Variants of a minibinder against a phosphotransferase system EIIA protein

The target was phosphoenolpyruvate-dependent sugar phosphotransferase system EIIA 2, from Trichococcus.

Target sequence: MLRRTRDLNKLQAAIDNSENSCRSGAIQLFNPDHFYYINEPMTKEDLLQRMVGNLVNDHYAPDTFLASIMEREKLGQTNLNNMLAIPHPMSLMALESVIPVAVIPEGIDWGDGHSVKFVFLLSITKQDYENTDYFYDLLLELMDQTEKQEQILNNPSFNHFMAVIENLTVVS

Starting binder sequence: NIPLSEEGKGSVKIMQFFLDHLKERKAQSGGSDAKFIEKTIKSLEILIKDHKAVIKEIAKEEAKQ

Here is the predicted structure of the unmutated complex.
């Protein structure tokens, strides 16, 4: 496991100068078998059941994972804005780190009058949770770049998704 | 078994790490980038505060048992 430095300023400079290594870490979290294009009406509960069911079937998460995610959803919102949500469990209980992605061009109700079009399910192990900073940078850039959002929504294949997000981290 | 209030601290850690990362990025940014990051920070602070409040109430109920 890569050791984090205690000098965050030096770490940030190294990240800026070695973006290729950082992209590889974030990109490895995405898996085409856990990428979903949703082109039909669906509830939040049905979406999460489908995404988590596949994680459990692939042995990335325990049988109790869905219950933990749904308990977390009862405690408060997991949407960051009216475009992007990051559902996650009550605890760091994933068996292998992967981030399922759902792309929903028509939007999906996320509760309390909010809807989103991108869902990133945080299925991160206890060992990996401090290594998610590049993923959070990708989320931040995606939320800020409306054109990139539309590119993904208009051509929602896994390979196109990956091509778009790779350009998010290259262009400042 | 781990009490639910202790289990819920994992969700807080996930969001707190994200928040701490955003604050570092904002400190290194200026202009419109810093303003966008600040908007995200404020949204995340609200989510974390609300989640911590629920965890605190769960802990109080657990202490009665």
């Amino acid at each position: 496991m890569l050791r984090r430095t205690r000098d965050l300023n030096k770490l940030q400079a190294a990240i800026d100068n070695s973006e290729n290594s950082c992209r590889s870490g974030a990109i490895q979290l995405f898996n085409p078998d856990h990428f979903y294009y949703i082109n039909e009406p669906m509830t939040k509960e049905d979406l999460l059941q489908r995404m988590v069911g596949n994680l459990v079937n692939d042995h990335y998460a325990p049988d109790t994972f869905l219950a933990s995610i749904m308990e977390r959803e009862k405690l408060g919102q997991t949407n960051l804005n009216n475009m992007l949500a990051i559902p996650h469990p009550m605890s760091l209980m994933a068996l292998e780190s992967v981030i399922p992605v759902a792309v929903i061009p028509e939007g999906i109700d996320w509760g309390d009058g909010h809807s989103v079009k991108f869902v990133f399910l945080l299925s991160i192990t206890k060992q990996d949770y401090e290594n998610t900073d590049y993923f959070y940078d990708l989320l931040l850039e995606l939320m800020d770049q409306t054109e990139k959002q539309e590119q993904i929504l208009n051509n929602p294949s896994f390979n196109h998704f990956m091509a778009v997000i790779e350009n998010l981290t290259v262009v400042s | 078994n781990i009490p639910l209030s202790e289990e819920g601290k994992g969700s807080v850690k996930i969001m707190q790490f994200f928040l701490d990362h955003l604050k570092e990025r904002k400190a290194q940014s200026g202009g419109s980038d810093a303003k966008f990051i600040e908007k995200t920070i404020k949204s995340l602070e609200i989510l974390i505060k609300d989640h911590k409040a629920v965890i605190k109430e769960i802990a109080k109920e657990e202490a009665k048992q």

Every structure and every effect on binding described here was computed, and none was measured.

The first mutant, Q28S, was predicted to bind about as well as the starting design. Neither glutamine nor serine at this position in the binder's first helix made a lasting contact with the target, so shortening the side chain probably had little to disturb. The starting design remained the current lead.

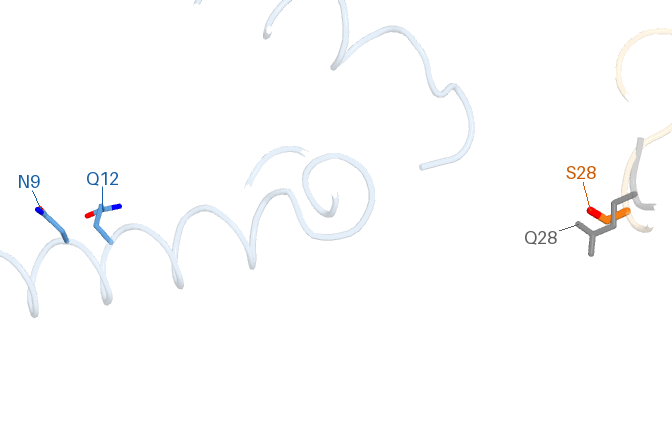
Q28S with target Asn9 and Gln12, showing the old side chain in gray, the new one in orange and target residues in blue. The close-ups each come from a single predicted structure, whose polar contacts are dashed; the text counts only contacts that most of the models share.

With D33K, predicted binding was stronger. Asp33, in the binder's second helix, had placed a negative charge close to the target's Asp144. Lysine reversed that charge and formed salt bridges with target Glu141 and Asp144, so the gain likely came from turning repulsion into attraction. This mutant became the current lead.

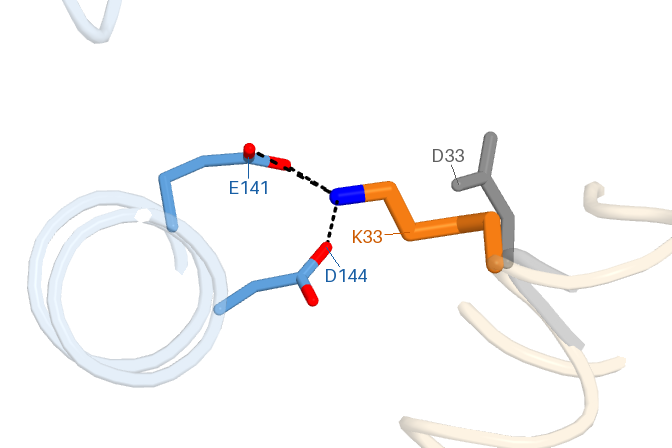
D33K with target Glu141 and Asp144.

The S11Y mutant was predicted to bind worse than the current lead. Ser11, in the binder's first helix, had rested against target Met90 and shared a backbone-to-backbone hydrogen bond with it. Tyrosine instead contacted target His88, Pro89, Ser91, Leu92 and Leu122, and hydrogen-bonded to the Leu122 backbone. Meanwhile, binder Phe18 lost target Ile86, and binder His21 lost its packing and backbone hydrogen bond with target Asp133. The bulky ring seems to have shifted the binder at a cost that its new contacts did not repay.

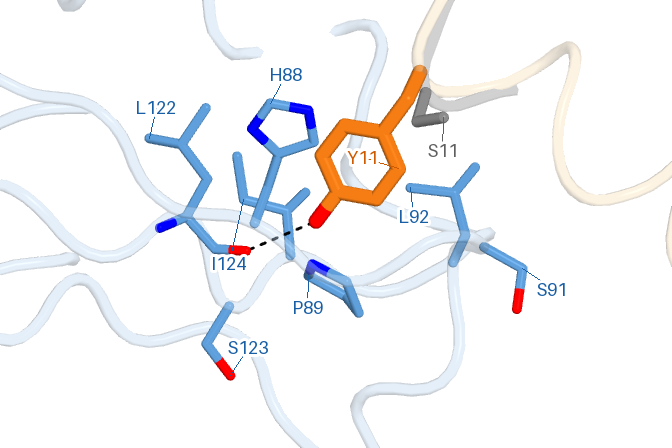
S11Y, with the old binder laid onto the new pose, among target His88, Pro89, Ser91, Leu92 and Leu122.

F36V weakened predicted binding. From the binder's second helix, Phe36 had lain across target Leu140, Met143 and Asp144, whereas valine reached only Asp144. Although hydrophobic, valine was apparently too short to cover the nonpolar part of this target helix, and phenylalanine was kept.

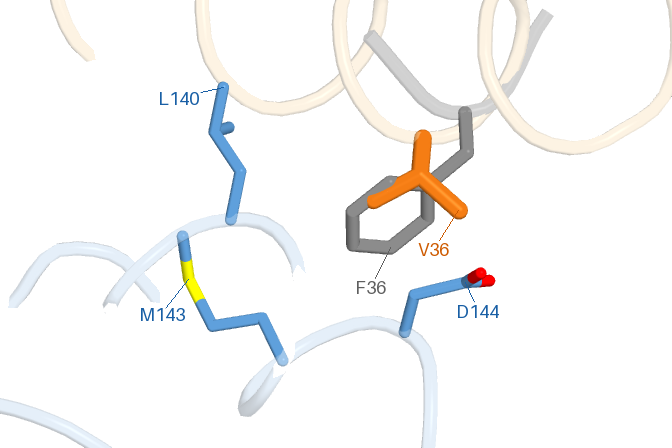
F36V with target Leu140, Met143 and Asp144.

For L44K, predicted binding was far weaker. Leu44, in the binder's second helix, had only grazed target Leu80. Lysine lay more fully against that residue, while binder Phe18 lost contact with target Ile86. A charge beside a hydrophobic side chain is costly if it must shed water without finding a partner, which may explain the large loss. The binder's own packing may also have suffered.

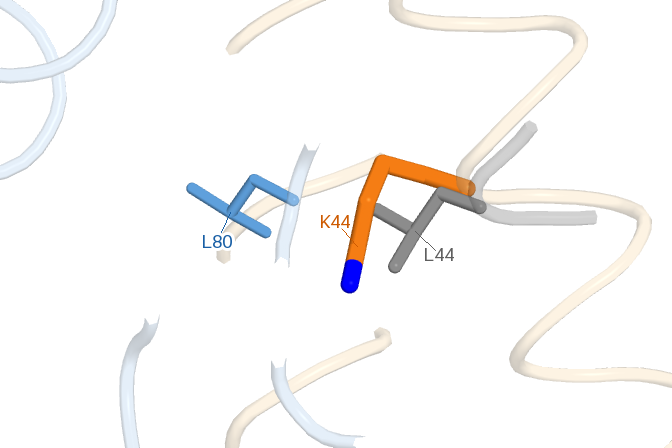
L44K with target Leu80.

F17V left predicted binding about the same. At this position in the binder's first helix, valine touched target Tyr129, Glu130 and Tyr136, just as phenylalanine had. The aromatic ring therefore appeared dispensable here, but the change brought no advantage and was not carried forward.

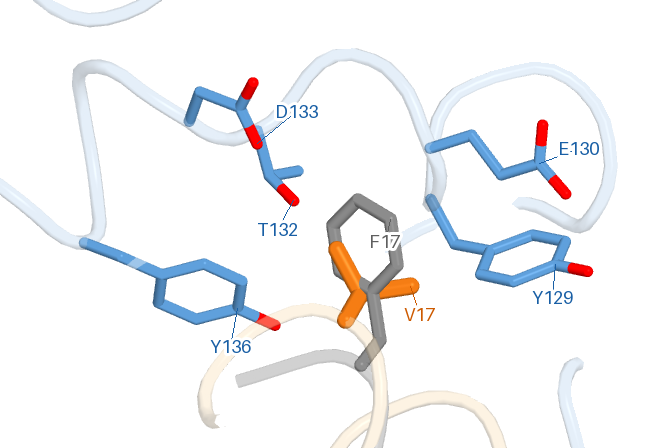
F17V with target Tyr129, Glu130, Thr132, Asp133 and Tyr136.

The F36K mutant was predicted to bind worse. Lysine stayed against target Asp144 and formed a salt bridge with it, but gave up the contacts that the binder's phenylalanine had made with target Leu140 and Met143. Pairing charges had helped at binder position 33, yet at position 36 it seemed to be worth less than covering the nonpolar surface.

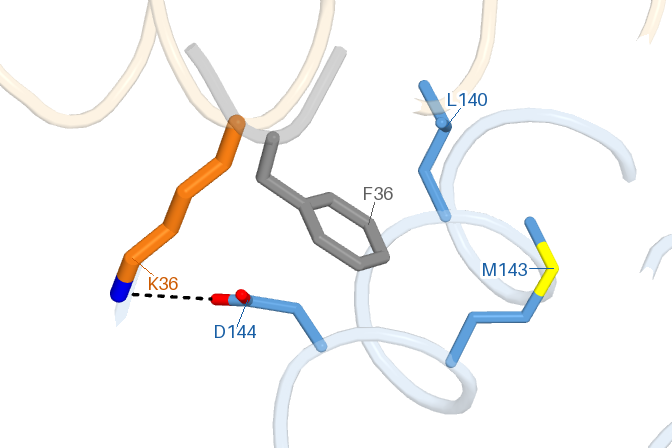
F36K with target Leu140, Met143 and Asp144.

L44A gave weaker predicted binding than the current lead. The light touch of binder Leu44 on target Leu80 disappeared, and alanine made no stable contact in its place. So marginal a contact hardly explains the result alone. Since lysine had also been unfavorable, leucine may have served partly to support the binder's helices at the edge of the interface.

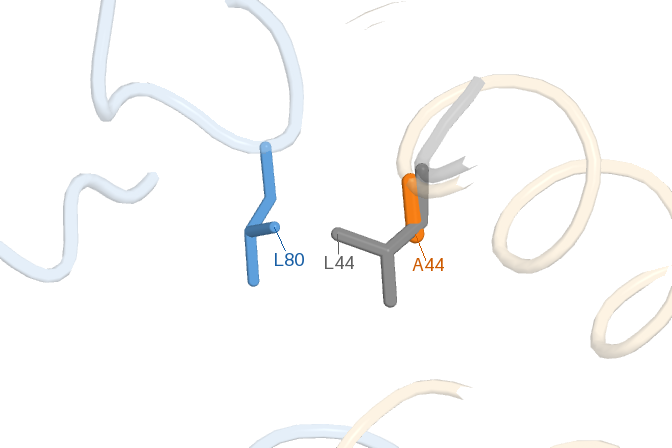
L44A with target Leu80.

With R25Y, the binder was predicted to bind far worse. Arg25, in its first helix, had lain against target Asp137 and formed a salt bridge with it. Tyrosine instead touched target Leu140 and hydrogen-bonded to Glu141, and binder Thr40 also gained contact with Leu140. These additions did not compensate, which suggests that a positive charge was important opposite this acidic stretch of the target.

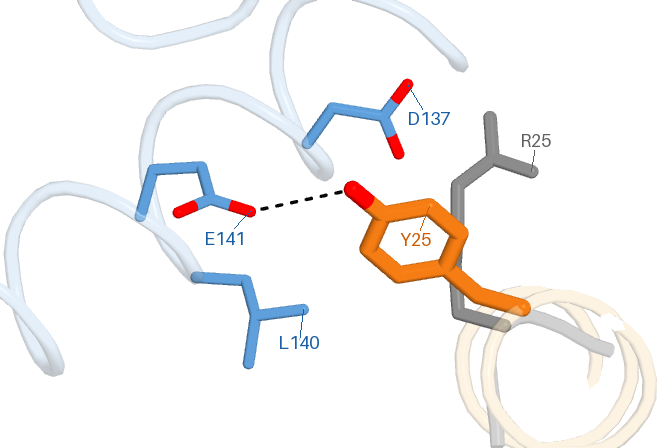
R25Y with target Asp137, Leu140 and Glu141.

L47I strengthened predicted binding. Both leucine and isoleucine at this site in the binder's second helix rested on target Gln77, and the only new contact arose elsewhere, between binder Leu4 and target Glu71. Isoleucine branches closer to the backbone and may have adjusted how the binder sat, though the local contacts gave no clear explanation. The current lead now carried D33K and L47I.

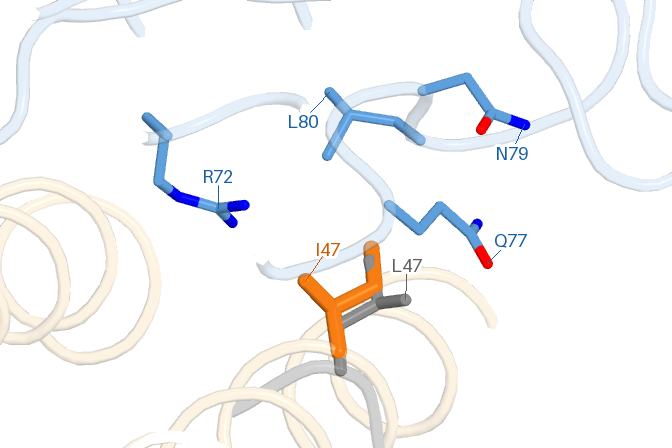
L47I with target Arg72, Gln77, Asn79 and Leu80.

Predicted binding was weaker for F18W. Tryptophan, in the binder's first helix, met the same hydrophobic target residues as phenylalanine: Leu80, Ile86, Tyr136 and Leu139. Binder Ser11 gained a hydrogen bond to the target's Pro89 backbone, and binder Arg25 a salt bridge with target Glu141. However, binder Glu7 and Ser11 no longer packed against target Met90, and binder Ile14 lost target His88. The larger ring may have nudged the early part of the helix out of its fit with that loop.

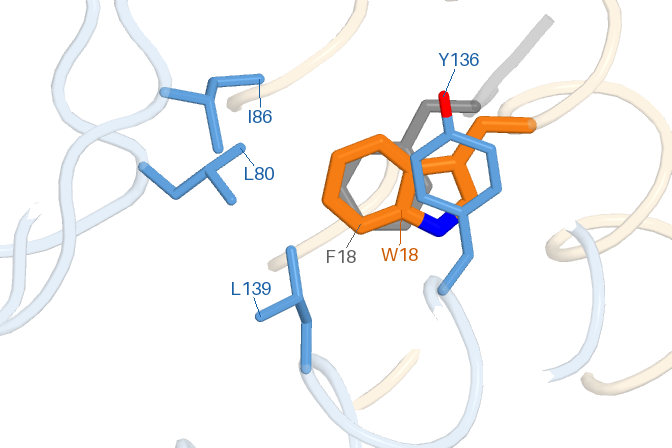
F18W with target Leu80, Ile86, Tyr136 and Leu139.

The S11A mutant was predicted to bind worse. Alanine touched target Met90 and Ser91, but the backbone hydrogen bond with Met90 was gone. Binder Leu4 also lost target Glu71, and binder His51 lost target Leu75. Both alanine and tyrosine had forfeited the same backbone bond, so serine's combination of small size and a hydroxyl probably helped seat the helix against the target loop.

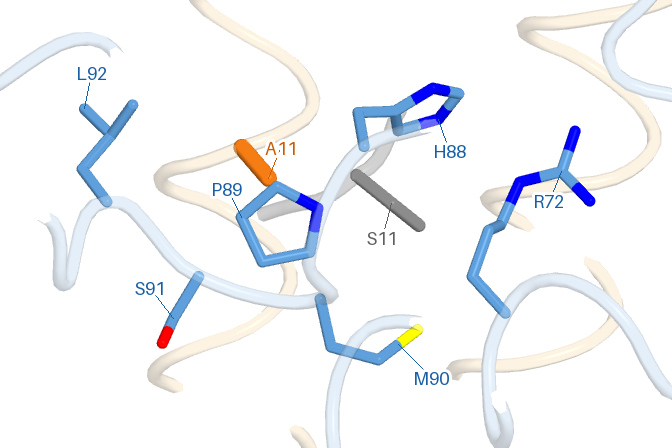
S11A with target Arg72, His88, Pro89, Met90, Ser91 and Leu92.

F36Y made little difference to predicted binding. Tyrosine preserved the contacts with target Leu140, Met143 and Asp144 and added hydrogen bonds to the backbone of Met143 and Asp144, while binder Ser43 lost its hydrogen bond to the backbone of target Leu80. The ring appeared to be the useful feature, with no net benefit from the hydroxyl. The current lead kept Phe36.

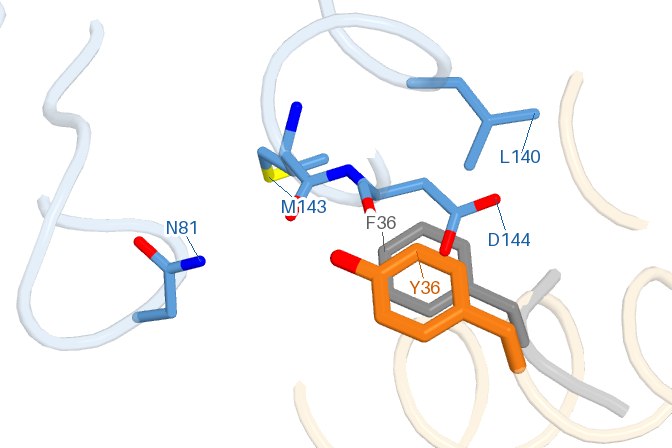
F36Y with target Asn81, Leu140, Met143 and Asp144.

With F36L, predicted binding was weaker. Leucine touched only target Asp144, leaving Leu140 and Met143 behind, and binder Lys33 lost its salt bridge with Asp144. Of the side chains tried at binder position 36, only the aromatic ones reached across the patch, so shape and reach seemed to matter beyond hydrophobicity alone.

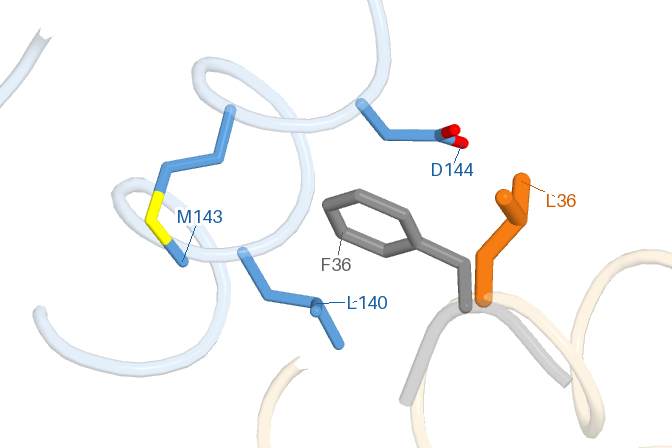
F36L with target Leu140, Met143 and Asp144.

The E7Q mutant was predicted to bind better. Glutamate and glutamine, early in the binder's first helix, both lay against target Met90, so the contacts did not account for the gain. One possibility is that a neutral amide was easier to accommodate beside methionine than a charged carboxylate. E7Q joined D33K and L47I in the current lead.

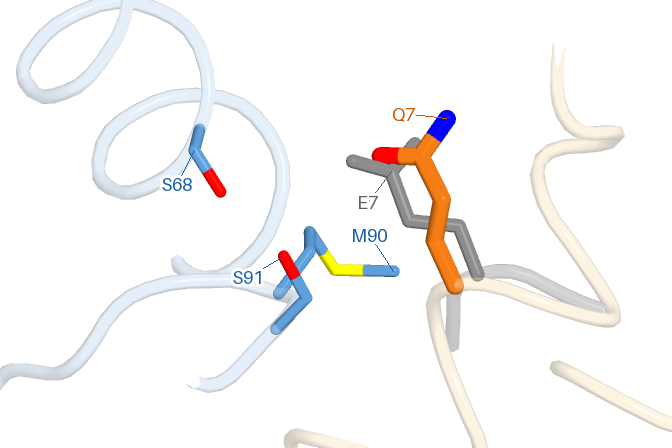
E7Q with target Ser68, Met90 and Ser91.

H51F made predicted binding stronger. In the binder's second helix, phenylalanine retained histidine's contacts with target Arg72 and Leu75 and also reached Met90. Binder Gly10 gained a backbone-to-backbone hydrogen bond with Met90, and binder Ser11 gained hydrogen bonds to target Arg72 and His88. In exchange, binder Ile14 lost target Pro89 and Tyr129, and binder His21 lost a hydrogen bond to target Asp133. The less polar ring probably suited the leucine and methionine better and may have settled the neighboring polar contacts. The change was added to the current lead.

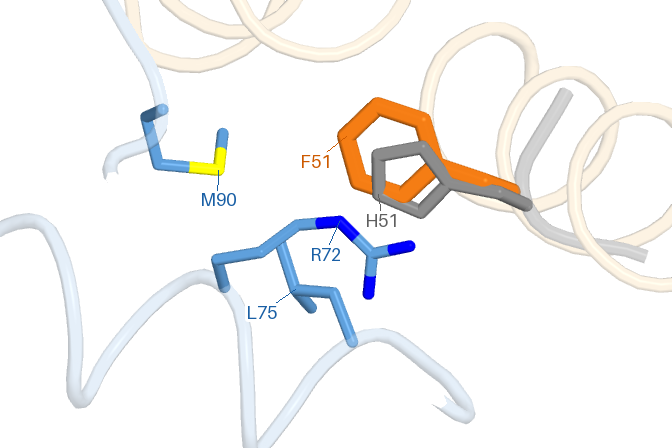
H51F with target Arg72, Leu75 and Met90.

For I47V, predicted binding was essentially unchanged. Valine still rested on target Gln77. Binder His21 gained contact with target Tyr136, while binder Ser43 lost its hydrogen bond to the target's Leu80 backbone. Valine and isoleucine both branch at the beta carbon, unlike leucine, so that shape may have counted for more than size. Ile47 was retained.

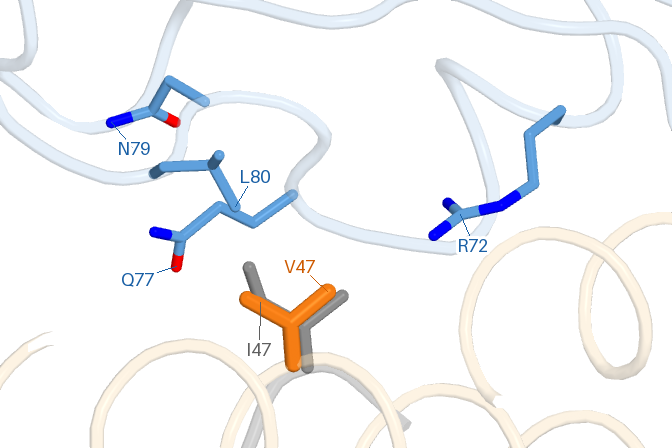
I47V with target Arg72, Gln77, Asn79 and Leu80.

The F18L mutant was predicted to bind about as well as the current lead. Leucine kept target Leu80 and Tyr136 but no longer reached Ile86, and binder Arg25 stopped packing against target Asp137. This hydrophobic site apparently tolerated a somewhat smaller side chain more readily than the larger tryptophan. The change was not adopted.

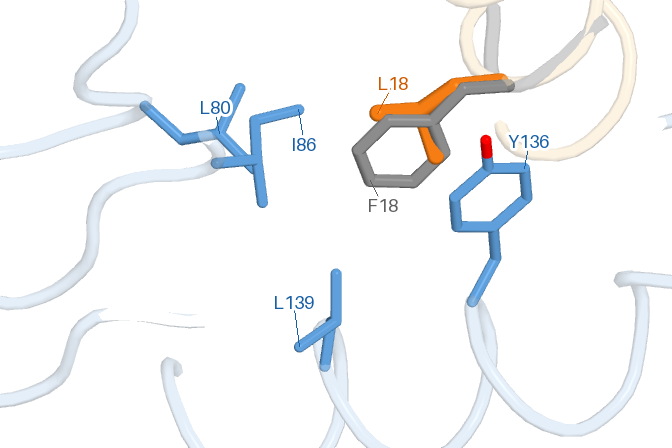
F18L with target Leu80, Ile86, Tyr136 and Leu139.

The best design overall carried E7Q, D33K, L47I and H51F. It was predicted to bind far better than the starting design, and its interface was modelled with confidence.

Final binder sequence: NIPLSEQGKGSVKIMQFFLDHLKERKAQSGGSKAKFIEKTIKSLEIIIKDFKAVIKEIAKEEAKQ

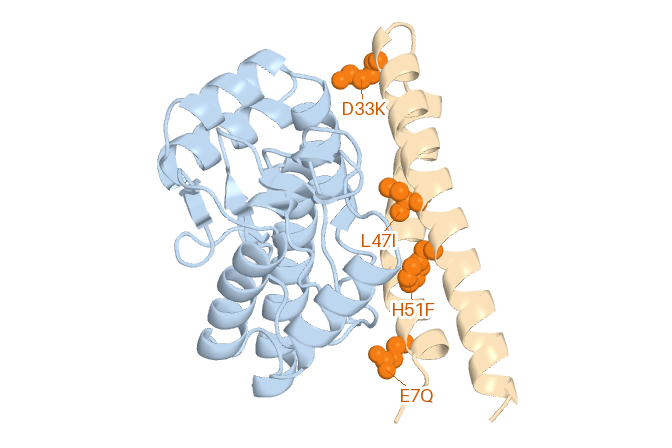
The whole final complex, with the target in pale blue, the binder in pale orange and the side chains that differ from the start as orange spheres.

The predictions favor a binder that brings positive charge to the target's acidic helix, with Arg25 facing target Asp137 and Glu141, and Lys33 facing target Glu141 and Asp144. The nonpolar part of that helix, Leu140 and Met143, is best covered by phenylalanine or tyrosine at binder position 36. Phenylalanine or leucine suits binder position 18, against target Leu80 and Tyr136, while binder position 17 accepts phenylalanine or valine.

Around the target's Met90 loop, the predictions favor serine at binder position 11, neutral glutamine over glutamate at 7, and phenylalanine at 51 to span target Arg72, Leu75 and Met90. Near target Gln77 and Leu80, they favor isoleucine or valine at binder position 47 and leucine at 44.

The binder changes most to avoid, by these predictions, are trading the charge of Arg25 for tyrosine and placing lysine at 44. Also disfavored are aspartate at 33, valine, leucine or lysine at 36, tryptophan at 18, alanine at 44, and alanine or tyrosine at 11, even where the replacement makes new contacts of its own.